Trying Mutations on a Nanobody Against NapD

The target is the NapD protein from Planctomycetaceae.

Target sequence: MNISSMVITLVNDVAENSFVEESLAQIPCVEVGHRHGSKIPIVLEAEDEFDSREWFQRIAQLPGVLKVEVAFVSFEDLNPVTSQEVEPQE

Starting nanobody, the first template: EVQLVESGGGLVQPGGSLRLSCAASGFTISYAAMAWFRQAPGKEREGVSGINIFLETTYYADSVKGRFTISSDNAKNTVYLQMNSLRPEDTAVYYCARVPRGRIKELREEDIDYWGKGTLVTVSS

Computed backbone of the complex, before any changes:
Amino acid sequence: MNISSMVITLVNDVAENSFVEESLAQIPCVEVGHRHGSKIPIVLEAEDEFDSREWFQRIAQLPGVLKVEVAFVSFEDLNPVTSQEVEPQE
Amino acid sequence: EVQLVESGGGLVQPGGSLRLSCAASGFTISYAAMAWFRQAPGKEREGVSGINIFLETTYYADSVKGRFTISSDNAKNTVYLQMNSLRPEDTAVYYCARVPRGRIKELREEDIDYWGKGTLVTVSS
Repeated sequence: MNISSMVITLVNDVAENSFVEESLAQIPCVEVGHRHGSKIPIVLEAEDEFDSREWFQRIAQLPGVLKVEVAFVSFEDLNPVTSQEVEPQE
Repeated sequence: EVQLVESGGGLVQPGGSLRLSCAASGFTISYAAMAWFRQAPGKEREGVSGINIFLETTYYADSVKGRFTISSDNAKNTVYLQMNSLRPEDTAVYYCARVPRGRIKELREEDIDYWGKGTLVTVSS
């Protein structure tokens, strides 16, 4: 389980960025936070690092999204053995 | 080591107010979701309120909406529950809890990884 706290930066064009929050809200593994200007905080719950990268790419490609930045990552389901010995999935 | 320490419980008359505090250690609350649960005598423990500090979102059970306010002070690594207009049915042990997945809209015990010891709130004449 991979829990990522991310900041979405919107493009400047209001018409283009008007539906990003609604689009994000329809993604079941995403929680959408309180928007501050062109910035929207979200939390992504992914099964593993590969799933996290796929969702990161899909979100970054949403119409109206300029970029996505990761603020914090938590490996909630990872045990000490996983964090010590297991290399990240490609 | 993760620890959650509640304080602020006590005896109060109906209509009164109390503020509960939950001091967290072993992690930063800034990227966490935190919740308050309560367990009345003879009842199951139930979710009361939650906060996701990074997202700036909050949740309140219907029974406490408009009377209770959850908040945080990130510098003190502390979450608060302001309880106003208290009623006898609010009498319970109140527990601070951490929600590791950040889902606060439907607070369930199975979603909690760490619990505080609880603080007793008694609302009585």

Every structure and binding effect described here is a computed prediction; none was measured at the bench.

What is the impact on binding strength of isoleucine in place of Asn52 together with arginine in place of Thr57? Counting straight along the chain, both binder residues sit in CDR2. In the template, Asn52 only grazes the target's Val43, and Thr57 lightly meets Val32 and Gly33. Predicted binding strength falls sharply, and the template stays as it is. The model finds no reliable placement for the mutant. Such slight contacts do not explain so large a loss, and the pair cannot be separated.

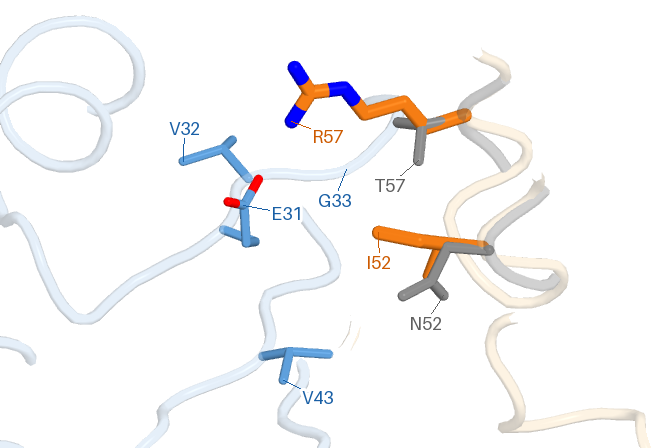
Close-up of isoleucine for Asn52 and arginine for Thr57, laid onto the earlier pose near Glu31, Val32, Gly33 and Val43, with old side chains gray, new ones orange and target residues blue. Only one of the repeated predictions is pictured each time, with dashes for its possible hydrogen bonds; the text goes by what most predictions agree on, which may be fewer bonds.

Does the mutant with threonine in place of Ile53 and alanine in place of Arg101 lose or gain affinity relative to the template? Ile53, in CDR2, has no steady target contact. Arg101, in CDR3, lies against the target's Glu45 and forms a salt bridge with it. The mutant is predicted to lose a great deal of affinity, so the template is kept. No trustworthy pose emerges. A likely factor is that alanine has no charge to offer Glu45, though the Ile53 mutation came along too.

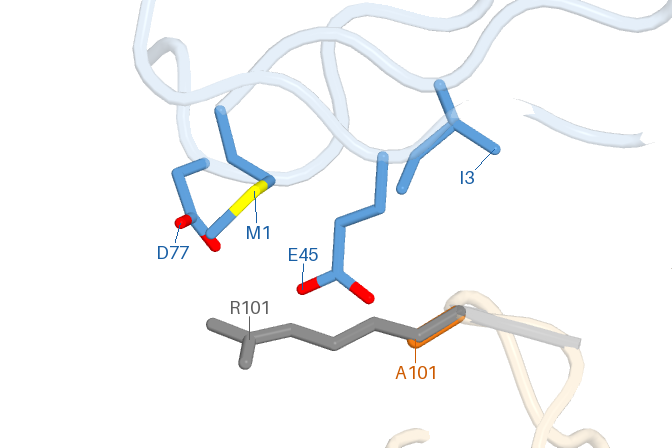
Close-up of alanine for Arg101, laid onto the earlier pose, with Met1, Ile3, Glu45 and Asp77 of the target.

Suppose you are tempted to drop glycine in place of Glu56 with glutamate in place of Lys105. Would that mean missing a better binder? Glu56, in CDR2, hydrogen-bonds to the target's His36, in a loop. Lys105, in CDR3, has no lasting contact. No, drop it: predicted binding declines steeply, and the template carries on unchanged. The mutant's interface cannot be modelled with confidence. Glycine has no side chain to replace the bond to His36, which probably hurts, but the charge reversal at 105 may matter as well.

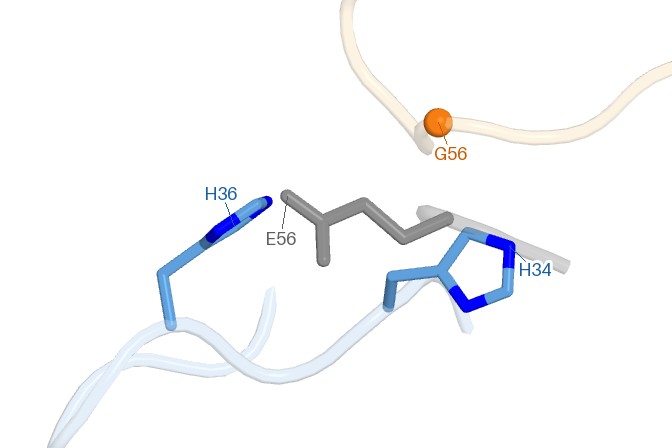
Close-up of glycine for Glu56, with His34 and His36 of the target.

What happens to binding strength with proline in place of Tyr31 and isoleucine in place of Arg101? Tyr31, the CDR1 contact, rests its ring on the target's Phe72, while Arg101 holds its salt bridge to Glu45. Binding strength is predicted to drop by a wide margin, and the template does not change. The model cannot settle the mutant on the target. Isoleucine is greasy and uncharged, a poor partner for Glu45, but the loss of the tyrosine ring could equally contribute.

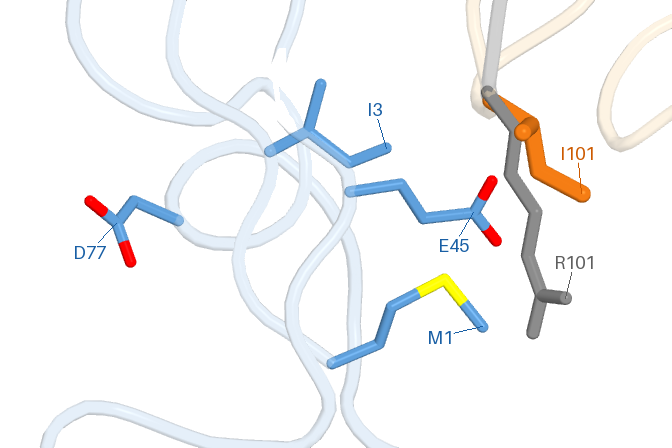
Close-up of isoleucine for Arg101, with Met1, Ile3, Glu45 and Asp77 of the target.

Would lysine in place of Leu55, on its own, gain or lose affinity? This CDR2 leucine nestles among the target's Glu31, Gly33, Pro41, Ile42 and Val43, and its backbone hydrogen-bonds with the backbone of His34. Affinity is predicted to fall heavily, so the leucine stays. The mutant yields no dependable pose. Since this is a single mutation, the loss belongs to it. Lysine's charge probably sits badly among Pro41, Ile42 and Val43, even with Glu31 close by.

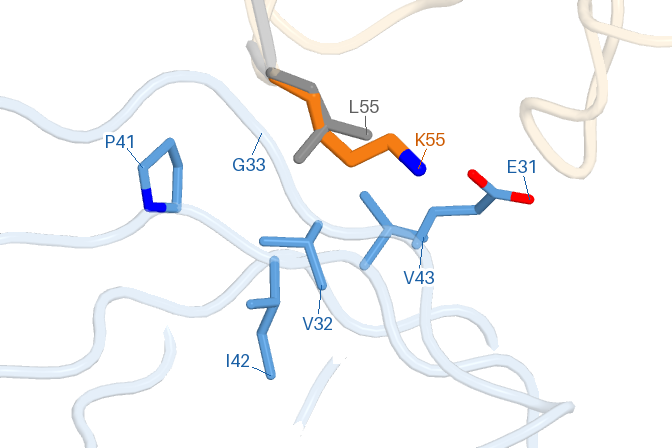
Close-up of lysine for Leu55, laid onto the earlier pose, with Glu31, Val32, Gly33, Pro41, Ile42 and Val43 of the target.

Could methionine in place of Leu55 and alanine in place of Arg103 be left out of the panel without missing a better binder? Leu55 fills the same mostly greasy site as before, and Arg103, in CDR3, makes a second salt bridge to the target's Glu45. Yes, leave it out: binding is predicted to be much weaker, and the template stands. The modelled complex is unreliable. Methionine is still greasy, so the missing charge at 103 is one possible cause, but the pair does not show which mutation matters.

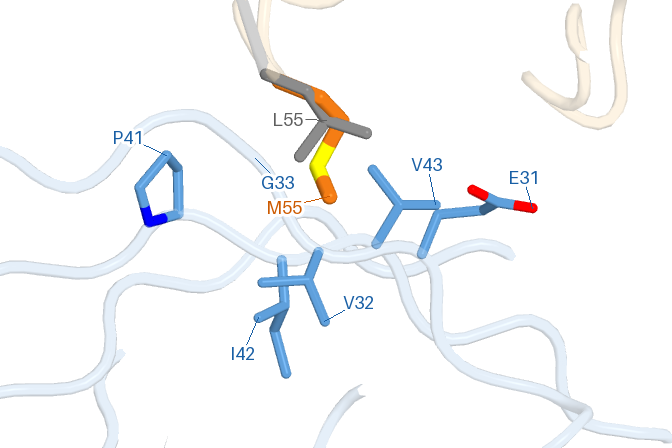
Close-up of methionine for Leu55, laid onto the earlier pose, with Glu31, Val32, Gly33, Pro41, Ile42 and Val43 of the target.

How do aspartate in place of Asn52 and arginine in place of Pro100 affect binding strength? Asn52 brushes Val43, and Pro100, in CDR3, just reaches the target's Ile3. Predicted binding strength decreases greatly, and neither mutation is carried forward. Again the model commits to no pose. With Glu76 and Asp77 in the neighborhood, a positive charge at 100 might look attractive, so the contacts leave this result unexplained.

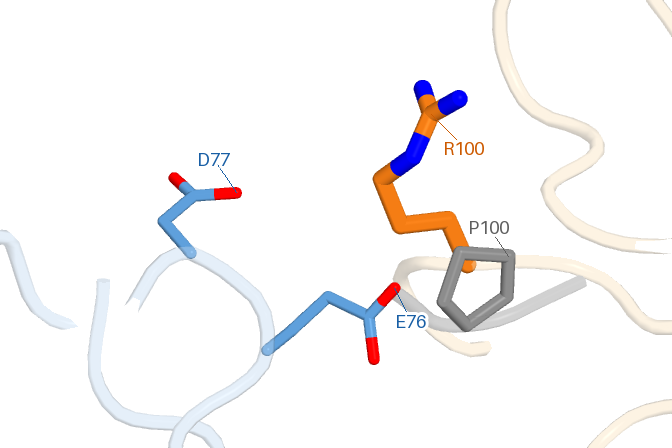
Close-up of arginine for Pro100, laid onto the earlier pose, with Glu76 and Asp77 of the target.

Take arginine in place of Asn52 alone: does it gain or lose affinity against the template? The asparagine it replaces has only that faint touch on Val43. The mutant is predicted to lose affinity, plainly but less drastically than the mutants so far, and the template remains. Here the pose is clear. Arg52 lies along Glu31 and Val43 and forms a salt bridge with Glu31, but Arg103 gives up its salt bridge with Glu45. One charge pair seems to have been traded for another, which may be why nothing is gained.

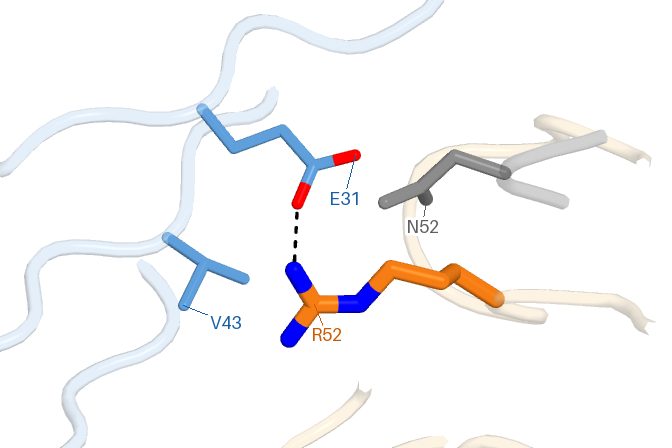
Close-up of arginine for Asn52, with Glu31 and Val43 of the target.

If tyrosine in place of Phe54 and asparagine in place of Arg98 were dropped, would a better binder be missed? Phe54, in CDR2, is buried against the target's Ser5, Met6, Val7, Pro41 and Ala71. Arg98, in CDR3, has no steady contact. No, nothing is missed: binding is predicted to be far weaker, and the template holds. No confident interface forms. Tyrosine keeps the ring but adds a polar hydroxyl, which may be unwelcome in this largely greasy site; the change at 98 clouds the verdict.

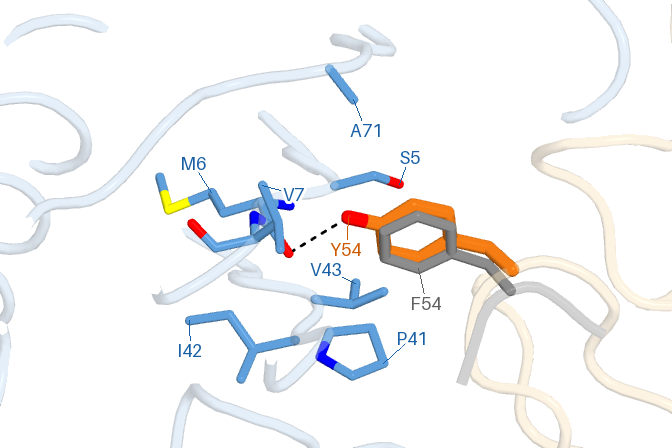
Close-up of tyrosine for Phe54, with Ser5, Met6, Val7, Pro41, Ile42, Val43 and Ala71 of the target.

What do tyrosine in place of Pro100 and alanine in place of Gly102 do to binding strength? Both are in CDR3; Pro100 just reaches Ile3, and Gly102 has no lasting contact. Binding strength is predicted to increase, so this mutant becomes the new template. Tyr100 now covers Met1, Ile3 and Glu76 and hydrogen-bonds to Glu76. Ala102 meets Glu31 and Val43, and its backbone hydrogen-bonds to Glu45. Arg103 moves from its salt bridge with Glu45 to contact with Glu31. Tyrosine's larger, aromatic side chain likely helps by covering more surface, but the two mutations share the credit.

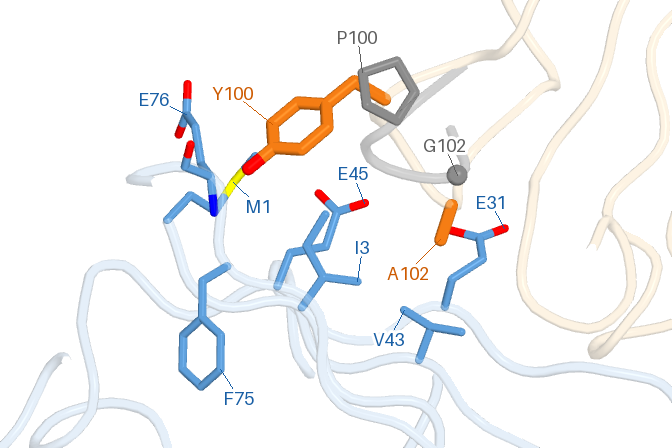
Close-up of tyrosine for Pro100 and alanine for Gly102, with Met1, Ile3, Glu31, Val43, Glu45, Phe75 and Glu76 of the target.

On this new template, would threonine in place of Leu55 gain or lose affinity? Leu55 still touches Glu31, Gly33, Pro41, Ile42 and Val43, with its backbone bonded to that of His34. A loss is predicted, of moderate size, and the leucine is kept. Thr55 retains the backbone bond and the contacts with Gly33, Ile42 and Val43, but not those with Glu31 and Pro41. The pose shifts: Phe54 leaves Val7, while Thr57 gains a hydrogen bond to Glu31. Tyr100 exchanges its bond to Glu76 for one to the backbone of Met1 and also reaches Phe75. Threonine's smaller, more polar side chain probably fills the site less well.

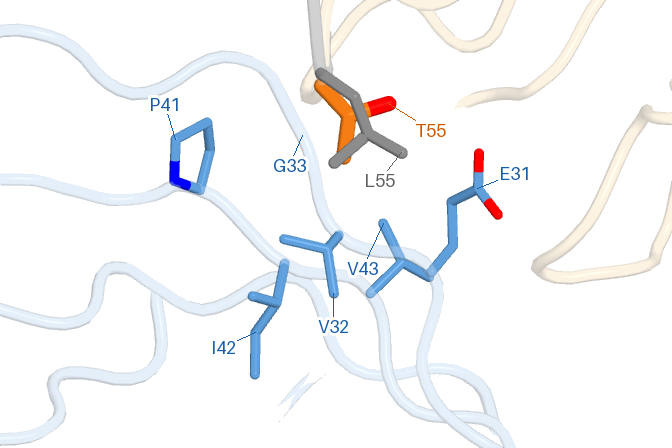
Close-up of threonine for Leu55, with Glu31, Val32, Gly33, Pro41, Ile42 and Val43 of the target.

Is serine in place of Arg103 safe to skip, or would that mean missing a better binder? Arg103 now lies against the target's Glu31, without a salt bridge. Keep it: binding is predicted to improve, and serine enters the template. Ser103 still touches Glu31. Around it, Arg101 packs against Glu45, and Tyr100 swaps its hydrogen bond to Glu76 for bonds to the backbone of Met1 and Ser74. On charge alone, arginine should suit Glu31 better, so the benefit may come from the smaller side chain letting its neighbors settle.

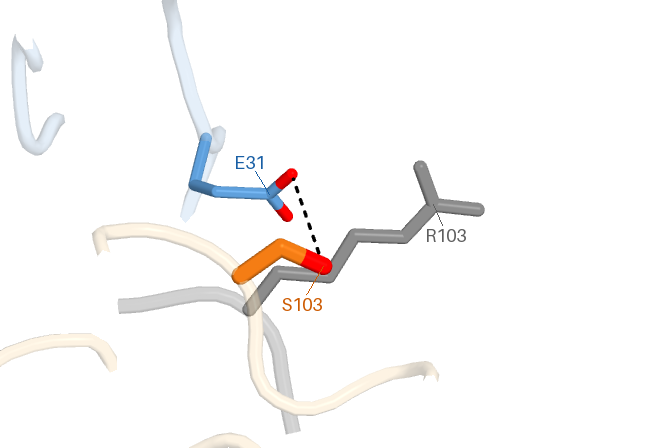
Close-up of serine for Arg103, with Glu31 of the target.

What is the effect on binding strength of arginine in place of Asn52, now joined by arginine in place of Tyr114? Asn52 still only skims Val43, and Tyr114, in CDR3, has no steady contact. Binding strength is predicted to rise, and both arginines join the template. Arg52 rests on Val43, Arg114 forms a salt bridge with Asp77, and Leu55 additionally reaches Val32, while Ala102 lets go of Val43. The new opposite-charge pair with Asp77 is a plausible source of the gain. Arginine at 52 alone lost ground on the first template, but the background has changed too, so its own share is unknown.

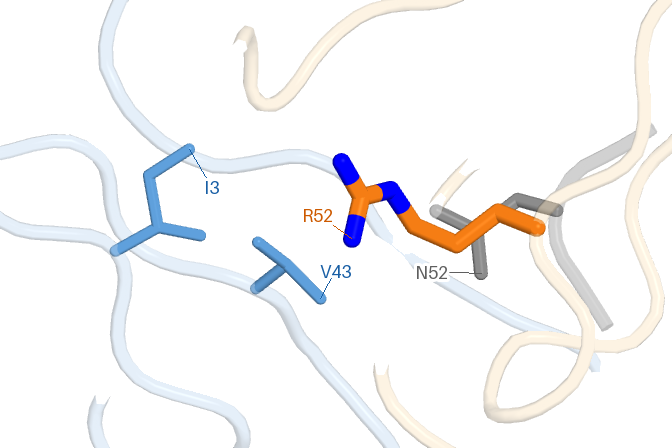
Close-up of arginine for Asn52, with Ile3 and Val43 of the target.

Does tyrosine in place of Ala102 lose or gain affinity relative to the template? The small alanine sits against Glu45, and its backbone hydrogen-bonds to that residue. Affinity is predicted to drop severely, and alanine stays. Tyr102 contacts Ile3 and Val43 instead, and the whole pose moves. Arg52 loses Val43, Leu55 loses Val32 and Glu56 loses His34. The bulky ring probably does not fit where alanine did, and this single mutation carries the loss.

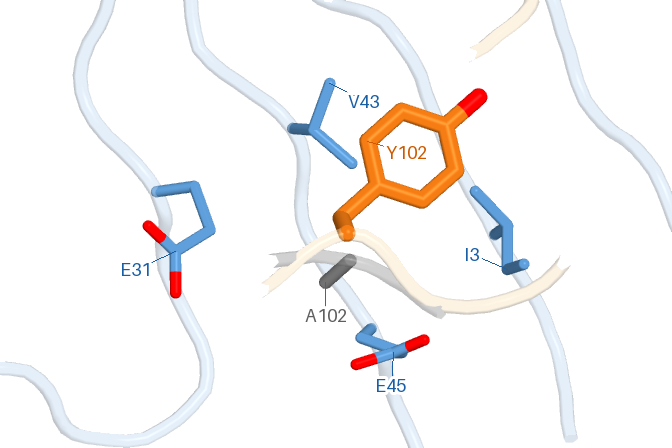
Close-up of tyrosine for Ala102, with the old binder laid onto the new pose and Ile3, Glu31, Val43 and Glu45 of the target.

Would passing over threonine in place of Phe54 with asparagine in place of Glu56 mean missing something better? Phe54 fills its site by Ser5, Met6, Val7, Pro41 and Ala71; Glu56 touches His34 and hydrogen-bonds to His36. No, pass over it: predicted binding is much poorer, and the template is untouched. Thr54 makes only faint contact with Ser5, Pro41 and Val43, Asn56 holds nothing steadily, and Tyr31 loses Ala71 as the pose shifts. Threonine is probably too small and polar to replace the phenylalanine, though both mutations may contribute.

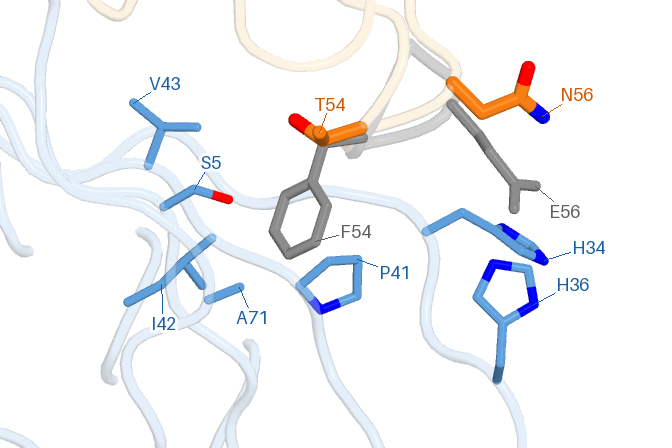
Close-up of threonine for Phe54 and asparagine for Glu56, with Ser5, His34, His36, Pro41, Ile42, Val43 and Ala71 of the target.

How does binding strength respond to valine in place of Phe54 and proline in place of Leu55? These neighbors fill adjoining sites, Phe54 by Met6, Val7 and Ala71, Leu55 by Val32, Ile42 and Val43, and both touch Pro41. A steep predicted decrease follows, and the template is retained. The model gives no firm pose. Valine is greasy but smaller than phenylalanine and may leave space unfilled; proline's share cannot be told apart.

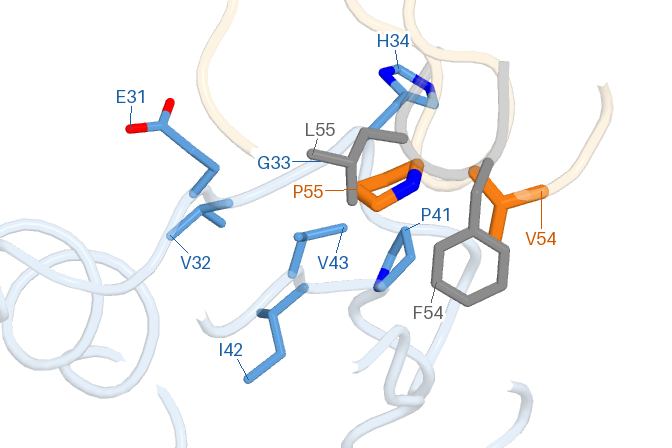
Close-up of valine for Phe54 and proline for Leu55, laid onto the earlier pose, with Glu31, Val32, Gly33, His34, Pro41, Ile42 and Val43 of the target.

Would methionine in place of Glu56 and asparagine in place of Ser103 gain or lose affinity? Glu56 contacts His34 and hydrogen-bonds to His36, and Ser103 lies on Glu31. The prediction is a loss, clear but not extreme, so the template is kept. Met56 has only passing contact with the two histidines, whereas Asn103 still meets Glu31. Methionine cannot replace glutamate's hydrogen bond, the likelier cause, though the paired mutation leaves some doubt.

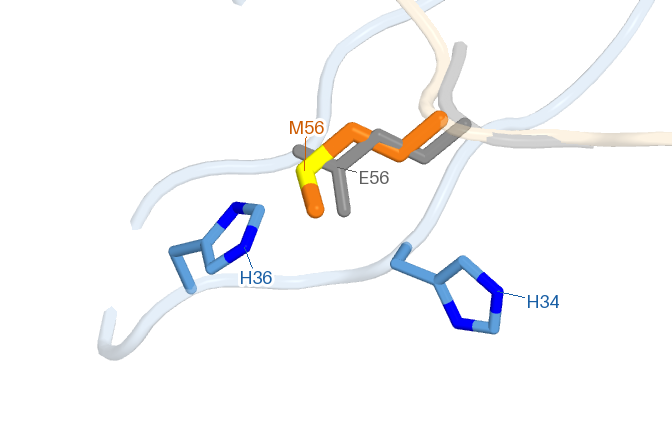
Close-up of methionine for Glu56, with His34 and His36 of the target.

Can methionine in place of Phe54 with phenylalanine in place of Leu55 be dropped without losing a better binder? The template has the aromatic ring at 54 and the compact leucine at 55, each closely fitted to its site. Yes, drop it: binding is predicted to collapse relative to the template, which stays. No credible pose results. Both new side chains are greasy, so size and shape may matter here as much as greasiness.

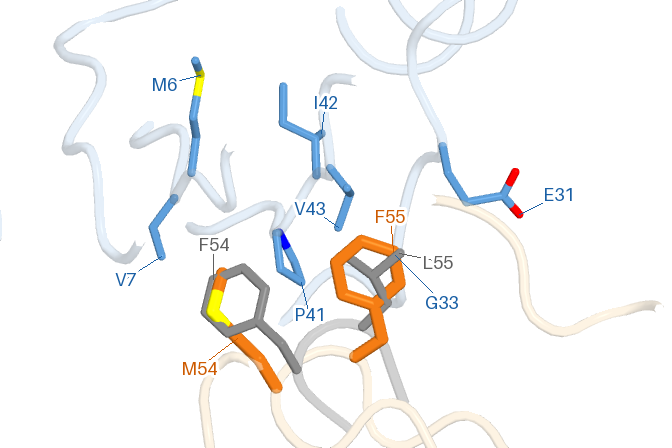
Close-up of methionine for Phe54 and phenylalanine for Leu55, with Met6, Val7, Glu31, Gly33, Pro41, Ile42 and Val43 of the target.

What do asparagine in place of Tyr100 and tyrosine in place of Arg101 do to binding strength? Tyr100 spreads over Met1, Ile3, Ser74, Phe75 and Glu76 and hydrogen-bonds to the backbone of all but Ile3; Arg101 keeps its salt bridge with Glu45. Binding strength is predicted to plunge, and the template is unchanged. Asn100 only grazes Pro80, and Tyr101 turns to Ile3. The pose shifts: Arg52 gains a salt bridge with Glu31, but Phe54 loses Val7, Glu56 loses His34, and Ala102 loses its backbone bond to Glu45. The small asparagine probably cannot cover the tyrosine's surface, and the charge at 101 is gone as well.

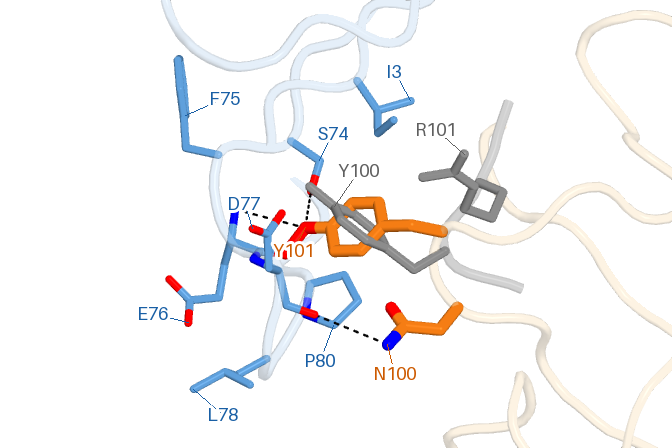
Close-up of asparagine for Tyr100 and tyrosine for Arg101, with Ile3, Ser74, Phe75, Glu76, Asp77, Leu78 and Pro80 of the target.

The last template is therefore the best design overall, predicted to bind far better than the starting nanobody. It carries Arg52, Tyr100, Ala102, Ser103 and Arg114.

Final nanobody: EVQLVESGGGLVQPGGSLRLSCAASGFTISYAAMAWFRQAPGKEREGVSGIRIFLETTYYADSVKGRFTISSDNAKNTVYLQMNSLRPEDTAVYYCARVYRASIKELREEDIDRWGKGTLVTVSS

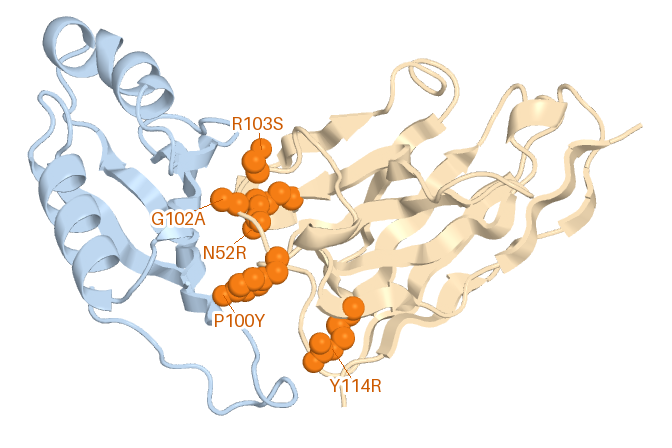
The whole final complex, with the target pale blue, the binder pale orange and the side chains that differ from the start shown as orange spheres.

What does this target want from a binder? The predictions favor a greasy CDR2 center. Position 54 wants phenylalanine; tyrosine, threonine, valine and methionine all fared worse, though always with a partner mutation. Position 55 wants leucine: lysine and threonine each lost on their own. Beside them, Glu56 suits His34 and His36, and replacements that lose its hydrogen bond are best avoided, with the caution that each was tested in a pair.

In CDR3, the target's acidic residues favor positive charge in specific places: Arg101 for Glu45, Arg114 for Asp77 and, in the final model, Lys105 for Glu31. More arginine is not automatically better, since serine beat it at 103 and arginine at 52 helped only alongside Arg114 in a later template. Position 100 favors a broad tyrosine that can also hydrogen-bond, and 102 a small alanine, with a bulky tyrosine there to be avoided. In CDR1, Tyr31 lies on Ser5, Ala71 and Phe72 and looks worth keeping, though its one replacement was also tested in a pair.